Scientist: A methionine sits on a helix in the middle of this binding site, with leucines nearby and glutamates toward the edges. The target is a bacterial DUF1844 domain-containing protein: MEEKERREELPPVNFSMFVLSLNTSALVHLGELPDPHTQEKKKNLPLAKQTIDILDMLKEKTRGNLTREEEKLLDSILYELRMIFLRVSGQ

The starting binder is a nanobody: QVQLQESGGGLVQPGGSLRLSCAASGFTFSNYFLSWVRQAPGEGREWVSSIYLRYGLTYYADSVKGRFTIARDNVKNTLYLLMDSLKSDDTAVYYCARATLFFLGYYYDYWGQGTQVTVSS

The predicted pose of the binder on its target:
Amino acid sequence: MEEKERREELPPVNFSMFVLSLNTSALVHLGELPDPHTQEKKKNLPLAKQTIDILDMLKEKTRGNLTREEEKLLDSILYELRMIFLRVSGQ
Amino acid sequence: QVQLQESGGGLVQPGGSLRLSCAASGFTFSNYFLSWVRQAPGEGREWVSSIYLRYGLTYYADSVKGRFTIARDNVKNTLYLLMDSLKSDDTAVYYCARATLFFLGYYYDYWGQGTQVTVSS
């Protein structure tokens, strides 16, 4: 069955894209990426921590329900964000 | 400044191949989606493929899966779209675009000028 023409401007969503959106938010709050609206790099460590905590919560809530690839991605994201957080916060 | 410049388009027969290039500058490459988006005459834009380099993630529209490959040159800041088994339906202007996947969605924030691909007998 052909549901409709394939003229979608945006990629379809999946779990990997969702966690990458949170990763981007964390990097912005860590000052590693510019804010897409202001184009300024500005640290907000409390919000960076909150975003990392959200990713941690997702890992717990999805235990046993991720593909191997999704699990590896989430683990890599958390590891890298924690390392950046320590560096930026002076640890 | 962020700059994206496409090249490699042209006229090709059905079943043929092309390689599109997108020269990228002015940003750290690995933490963005880089995308190919196409627009056929009189139609809206259609997402084709994306890559997120930090984690080696690639995505393809169903219409191009198995025929197109998104890749980059590890030495250059250059994104490629390798197009095989081209069909007349692939005729379009192909744009390279940078995308930020942020909180409320997928944002294309910078676009190249496009390169024309024409698949014709």

How should I read the comparisons between its variants?

Colleague: As predictions, since every structure and binding effect here is computed and none is measured. Each design makes one or more swaps in the incumbent, the best nanobody so far, and is judged against it. Residues are numbered sequentially along each chain, without an antibody numbering scheme.

Scientist: Take methionine in place of Tyr52, in CDR2. The tyrosine rests against the target's Leu20 and hydrogen-bonds to its Asn23. What happens?

Colleague: Predicted binding is about the same, so the incumbent stays. Methionine still meets Leu20 but gives up the hydrogen bond, and the binder's Trp47 and Tyr55 lose hydrogen bonds too. A nonpolar contact with Leu20 may be most of what this position supplies.

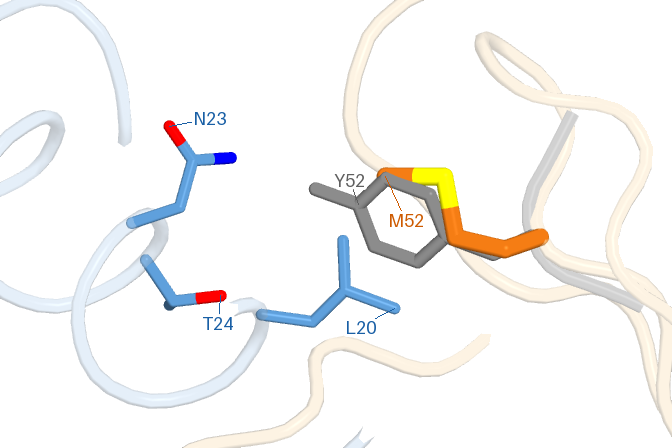
Methionine in place of Tyr52 near target Leu20, Asn23 and Thr24, with the old side chain gray, the new one orange and target residues blue. Dashes in these pictures mark polar contacts in a single prediction; the text counts only contacts that most of the models share.

Scientist: Also in CDR2, Arg54 forms a salt bridge with the target's Glu80. What about lysine in its place?

Colleague: The prediction hardly moves, and arginine is retained. Lysine makes the same salt bridge, which suggests that either positive side chain can serve, although some contacts elsewhere drop away.

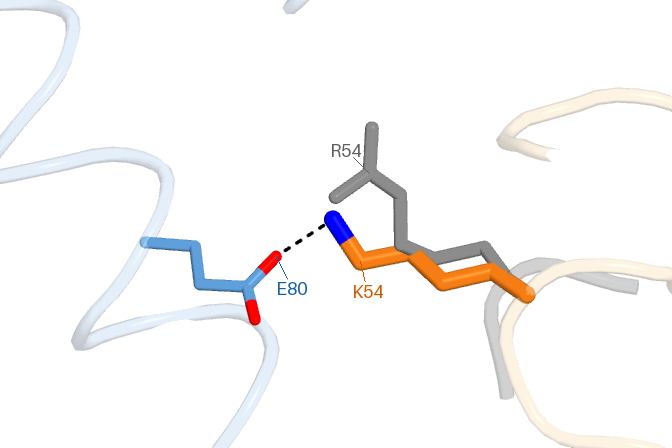
Lysine in place of Arg54, beside target Glu80.

Scientist: How does aspartate in place of Tyr32 fare? That CDR1 ring lies against the target's Leu33.

Colleague: This design is predicted to bind far worse and is set aside. It has no reliable modelled pose, so its contacts cannot be read. Plausibly, a short, charged side chain is a poor substitute for a ring covering a leucine.

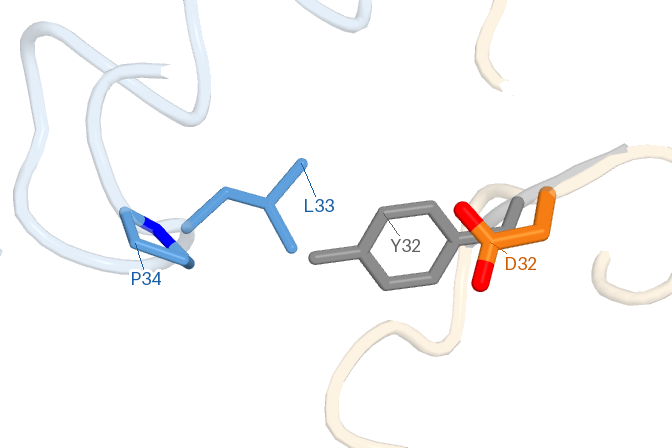
Aspartate in place of Tyr32, with target Leu33 and Pro34.

Scientist: In CDR3, Thr100 only grazes the target's Thr24. What does leucine in its place do?

Colleague: With leucine the nanobody is predicted to bind better, and it becomes the incumbent. Leu100 settles against the target's Thr24 and Leu33, probably filling nonpolar space that threonine cannot reach. Contacts shift elsewhere too, including a new hydrogen bond from the binder's Tyr107 to the backbone of target Pro36.

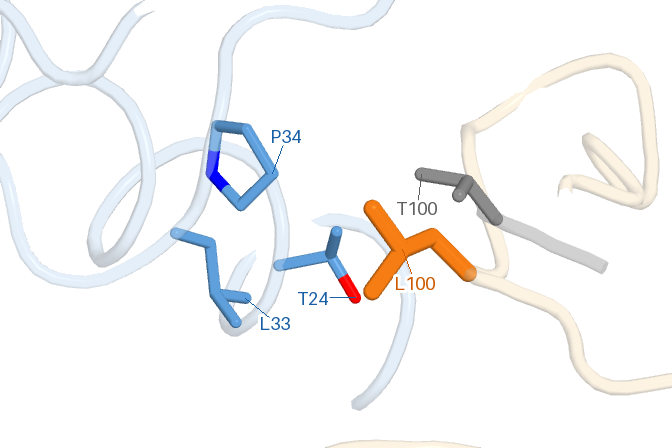
Leucine in place of Thr100, with target Thr24, Leu33 and Pro34.

Scientist: And lysine in place of Gly105? This CDR3 glycine just brushes the target's Leu10 and Pro11.

Colleague: That design is predicted to bind better, so lysine carries forward. It only skims Pro11, while the binder's Leu101 gains contact with target Leu20 and other CDR3 contacts come and go. A positive charge may suit the target's nearby glutamates, but this design's contacts give no clear explanation.

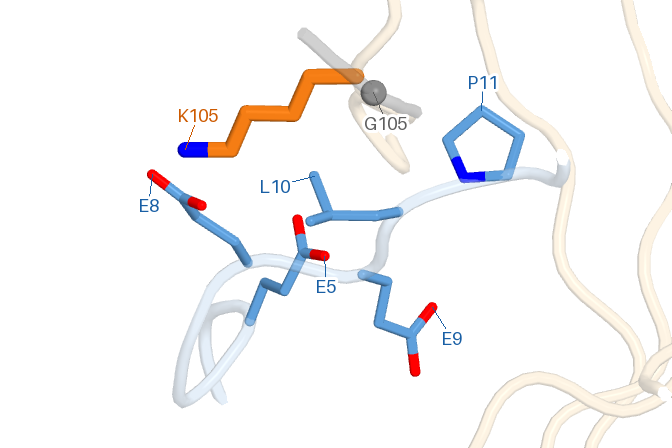
Lysine in place of Gly105, with target Glu8, Glu9, Leu10 and Pro11.

Scientist: Phe29 in CDR1 makes no consistent contact with the target. What comes of serine in its place?

Colleague: The serine version is predicted to bind better and takes over as incumbent. Ser29 scarcely reaches the target's Leu33, too little to explain the gain. An effect on the shape of CDR1 is possible.

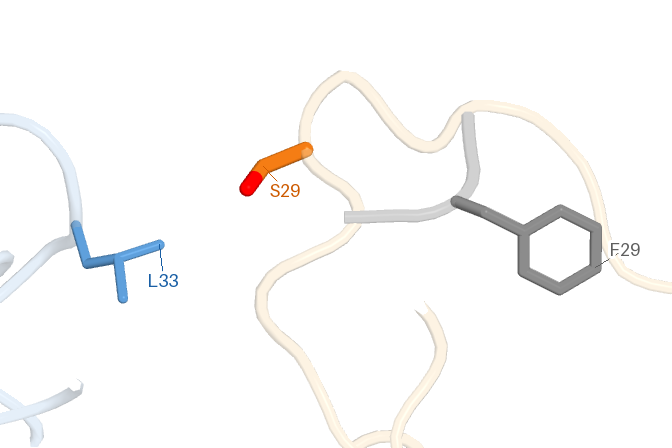
Serine in place of Phe29 near target Leu33, with the old binder laid onto the new pose.

Scientist: Suppose arginine in place of Ser29 comes with serine in place of Asp109. Ser29 has that faint touch on target Leu33, and Asp109 in CDR3 has no steady partner on the target.

Colleague: The pair is predicted to bind worse, and neither swap is kept. Neither new residue holds a target contact, and the binder's Asn31 slips off Leu33. The cost looks indirect and could come from either swap.

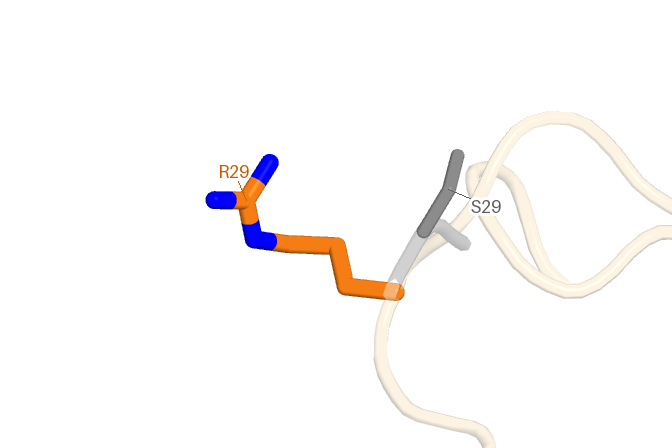
Arginine in place of Ser29, with the old binder laid onto the new pose.

Scientist: Asn31 in CDR1 sits against the target's Leu27 and Leu33. What if glycine takes its place?

Colleague: The two come out about level in predicted binding, leaving the incumbent as it is. Glycine only brushes those leucines and target Thr24, so the asparagine side chain seems to contribute little.

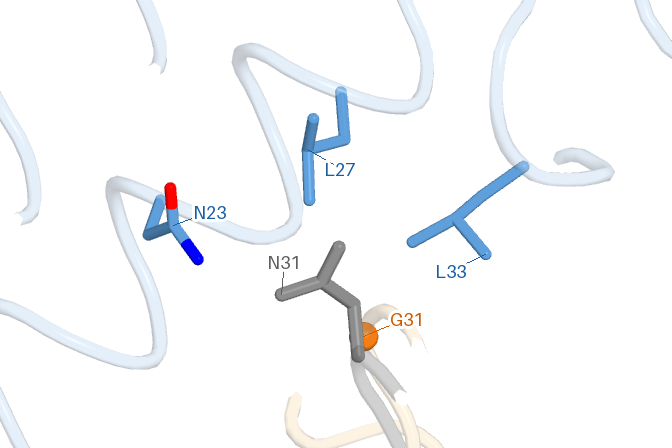
Glycine in place of Asn31, with target Asn23, Leu27 and Leu33.

Scientist: Consider glycine in place of Ser29 together with glutamate in place of Leu104. Ser29 grazes target Leu33, while Leu104 in CDR3 lies against target Phe18 and Ser21 and hydrogen-bonds to that serine through its backbone.

Colleague: This combination is predicted to bind worse and is dropped. Gly29 has no stable contact, and Glu104 leaves the leucine's partners for a faint touch on target Leu10 and Pro11. A charge may be unwelcome beside Phe18, but the effects of the two swaps cannot be separated.

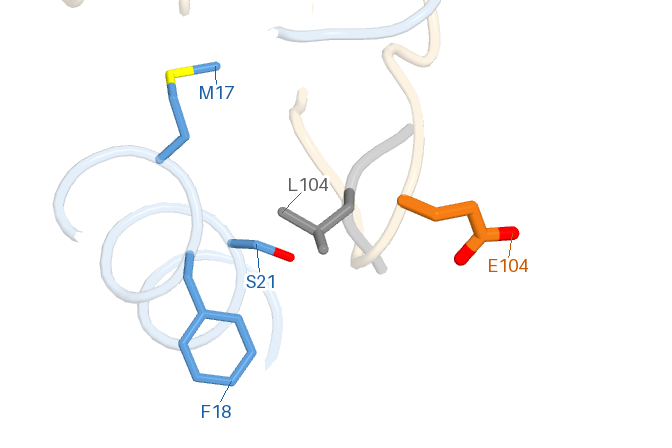
Glutamate in place of Leu104, with target Met17, Phe18 and Ser21.

Scientist: What about tyrosine in place of Asn31, which still rests on the target's Leu27 and Leu33?

Colleague: Tyrosine gives a design predicted to bind better, and it joins the incumbent. It keeps both leucine contacts and adds a hydrogen bond to target Glu80. The ring likely covers the nonpolar patch while carrying its hydroxyl to a partner beyond the reach of asparagine or glycine.

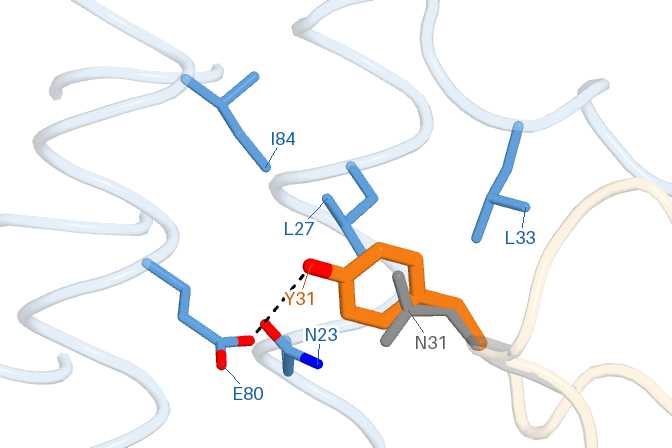
Tyrosine in place of Asn31, with target Leu27, Leu33 and Glu80.

Scientist: The incumbent's Leu100 now leans on target Leu33. How does tryptophan do in its place?

Colleague: It is predicted to bind far worse, so leucine stays. Tryptophan meets target Pro36 instead, and the binder's Tyr107 loses a hydrogen bond to target His37, though its Lys105 gains a salt bridge with target Glu9. The double ring is probably too bulky for the space leucine occupies.

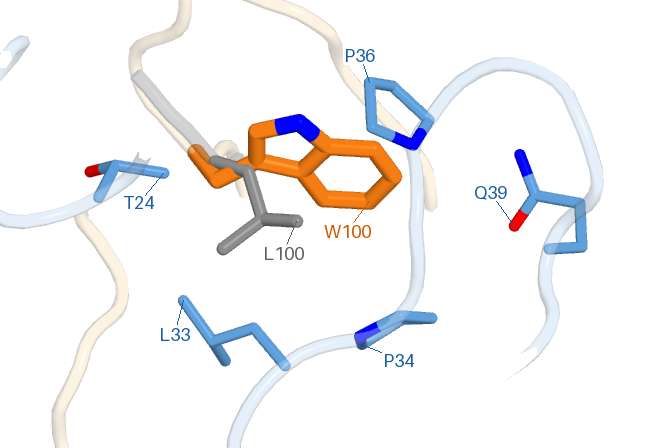
Tryptophan in place of Leu100, with target Thr24, Leu33 and Pro36.

Scientist: Next door in CDR3, Leu101 touches the target's Pro11, Met17, Leu20 and Ser21, and its backbone hydrogen-bonds to target Thr24. What follows from histidine in its place?

Colleague: The nanobody is predicted to bind far worse, and the swap is discarded. Of those partners histidine keeps only Ser21, and the whole pose shifts. A polar ring seems ill suited to the greasy surface of Met17 and Leu20, where leucine may anchor the loop.

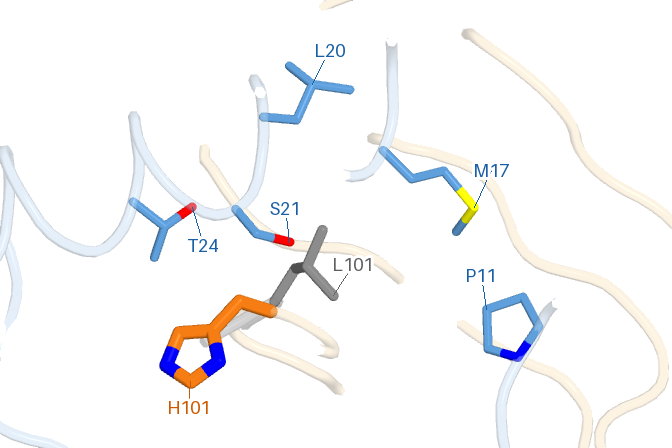
Histidine in place of Leu101, with target Pro11, Met17, Leu20, Ser21 and Thr24.

Scientist: What about glycine in place of both Phe103 and Leu104? Each of these CDR3 residues hydrogen-bonds to target Ser21 through its backbone, and the leucine also lies against target Phe18 and Ser21.

Colleague: The double swap is predicted to bind better, and both glycines carry forward. The backbone bonds to Ser21 survive, although the leucine's packing is gone. Shedding bulk may let the loop turn more comfortably against the helix, but neither glycine can be credited alone.

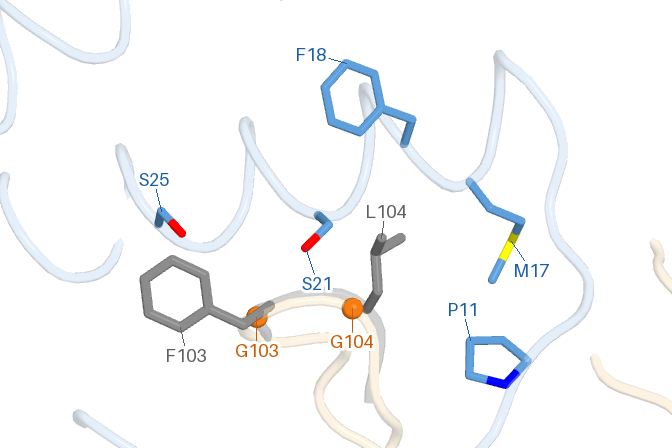
Glycines in place of Phe103 and Leu104, with target Met17, Phe18, Ser21 and Ser25.

Scientist: And proline in place of Gly103, whose backbone bonds to the target's Ser21?

Colleague: With proline the design is predicted to bind worse, so glycine remains. Proline presses against Ser21 without the hydrogen bond. It has no amide hydrogen and it restricts the backbone, either of which could upset this turn.

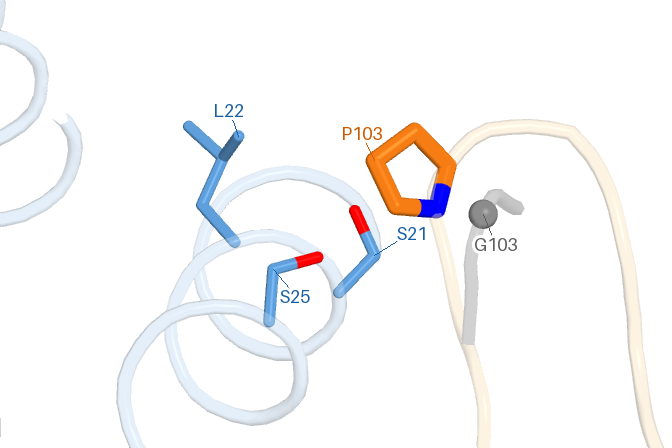
Proline in place of Gly103, with target Ser21, Leu22 and Ser25.

Scientist: Tyr106 in CDR3 lies against the target's Glu9, Pro11 and Met17, with a backbone-to-backbone hydrogen bond to Glu9. How does arginine in its place compare?

Colleague: Arginine yields a design predicted to bind worse, and tyrosine is kept. Only the Pro11 contact remains, and the binder's Tyr108 loses its hydrogen bond to the backbone of target Glu8. Despite the acidic neighbours, this spot appears to prefer a ring spanning proline and methionine.

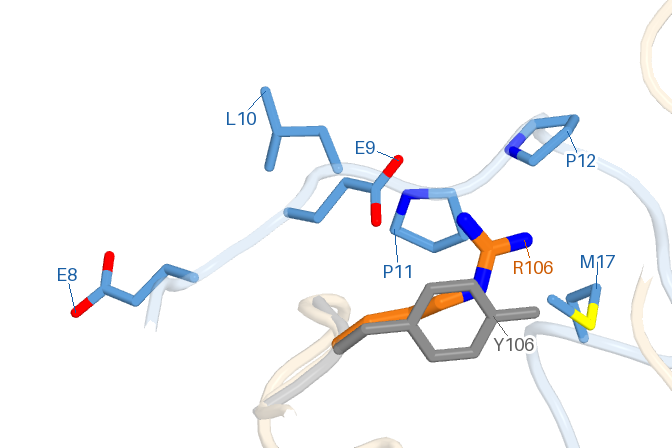
Arginine in place of Tyr106, with target Glu8, Glu9, Pro11 and Met17.

Scientist: What does serine in place of Gly104 do, given the glycine's backbone bond to target Ser21?

Colleague: Predicted binding is essentially unchanged, and the incumbent stands. Serine lightly touches the target's Glu9, Leu10 and Pro11, and neither it nor the binder's Gly103 bonds to Ser21. Those bonds may therefore be dispensable, which points toward backbone restriction as the trouble with proline at 103.

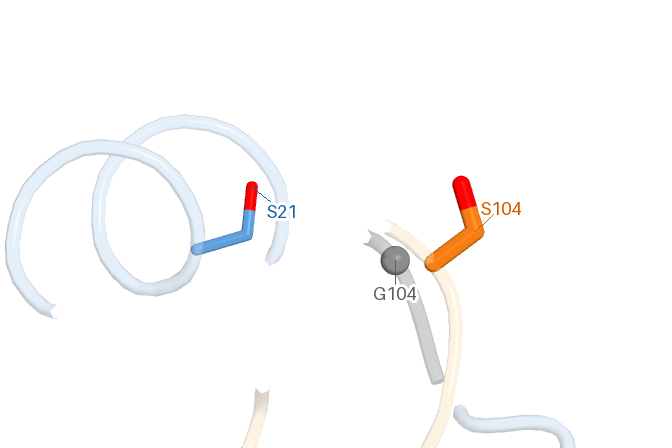
Serine in place of Gly104, with target Ser21.

Scientist: In this incumbent, Leu100 contacts the target's Thr24 and Pro36. What about tyrosine in its place?

Colleague: That design is predicted to bind far worse and goes no further. Tyrosine keeps both partners, reaches target Pro34 and hydrogen-bonds to its backbone, so its own contacts do not explain the drop. As with tryptophan, however, the binder's Tyr107 loses its bond to target His37, hinting that a large ring disturbs the fit against this loop.

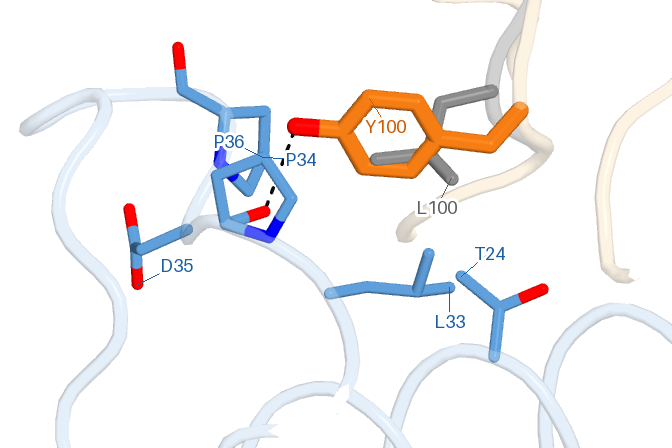
Tyrosine in place of Leu100, with target Thr24, Pro34 and Pro36.

Scientist: Take valine in place of Leu100 along with tyrosine in place of Lys105. The leucine meets target Thr24 and Pro36, and the lysine now lies along target Glu9 and forms a salt bridge with it.

Colleague: Together they give a design predicted to bind far worse, so neither is adopted. Valine keeps only Pro36, and tyrosine trades the salt bridge for contact with target Leu10. Shorter reach, lost charge or both could be responsible.

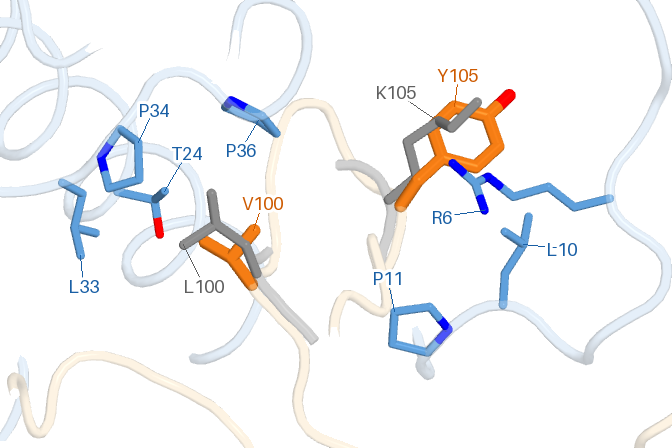
Valine in place of Leu100 and tyrosine in place of Lys105, with target Leu10, Thr24 and Pro36.

Scientist: Which design ranks highest overall?

Colleague: The incumbent carrying Ser29, Tyr31, Leu100, Gly103, Gly104 and Lys105. It is predicted to bind far better than the start, and its interface is modelled with confidence. Its sequence is: QVQLQESGGGLVQPGGSLRLSCAASGFTSSYYFLSWVRQAPGEGREWVSSIYLRYGLTYYADSVKGRFTIARDNVKNTLYLLMDSLKSDDTAVYYCARALLFGGKYYYDYWGQGTQVTVSS

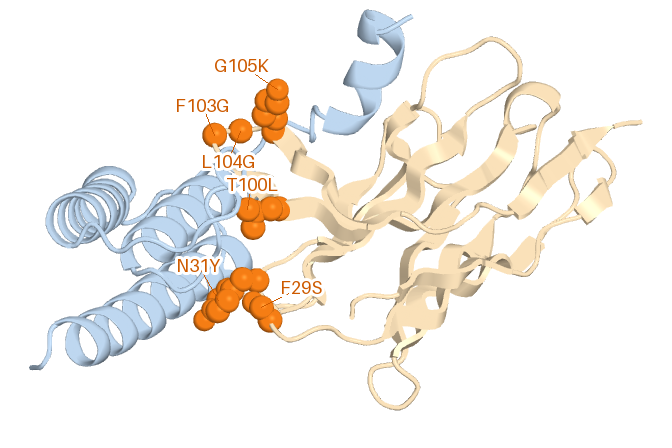
The whole final complex, with the target pale blue, the binder pale orange and side chains that differ from the start as orange spheres.

Scientist: So what does this target want from a binder?

Colleague: The predictions favor a well-fitted nonpolar centre: leucine at binder position 101 on the target's Met17 and Leu20, and leucine at 100 between its Thr24 and Pro36. Around that they favor binder tyrosines, at 106 across target Pro11 and Met17, at 32 on target Leu33, and at 31 reaching from target Leu27 and Leu33 to Glu80. At the edges, arginine or lysine at binder position 54 pairs with target Glu80, and lysine at 105 with target Glu9. Small residues suit the binder's loops, with serine at 29, glycine at 103, and glycine or serine at 104.

The predictions argue against large rings at binder position 100, histidine at 101, proline at 103, and charged replacements for the rings at 32 and 106. Added contacts alone are a poor guide here, since a side chain can touch more of the target in a design that is predicted to bind far worse.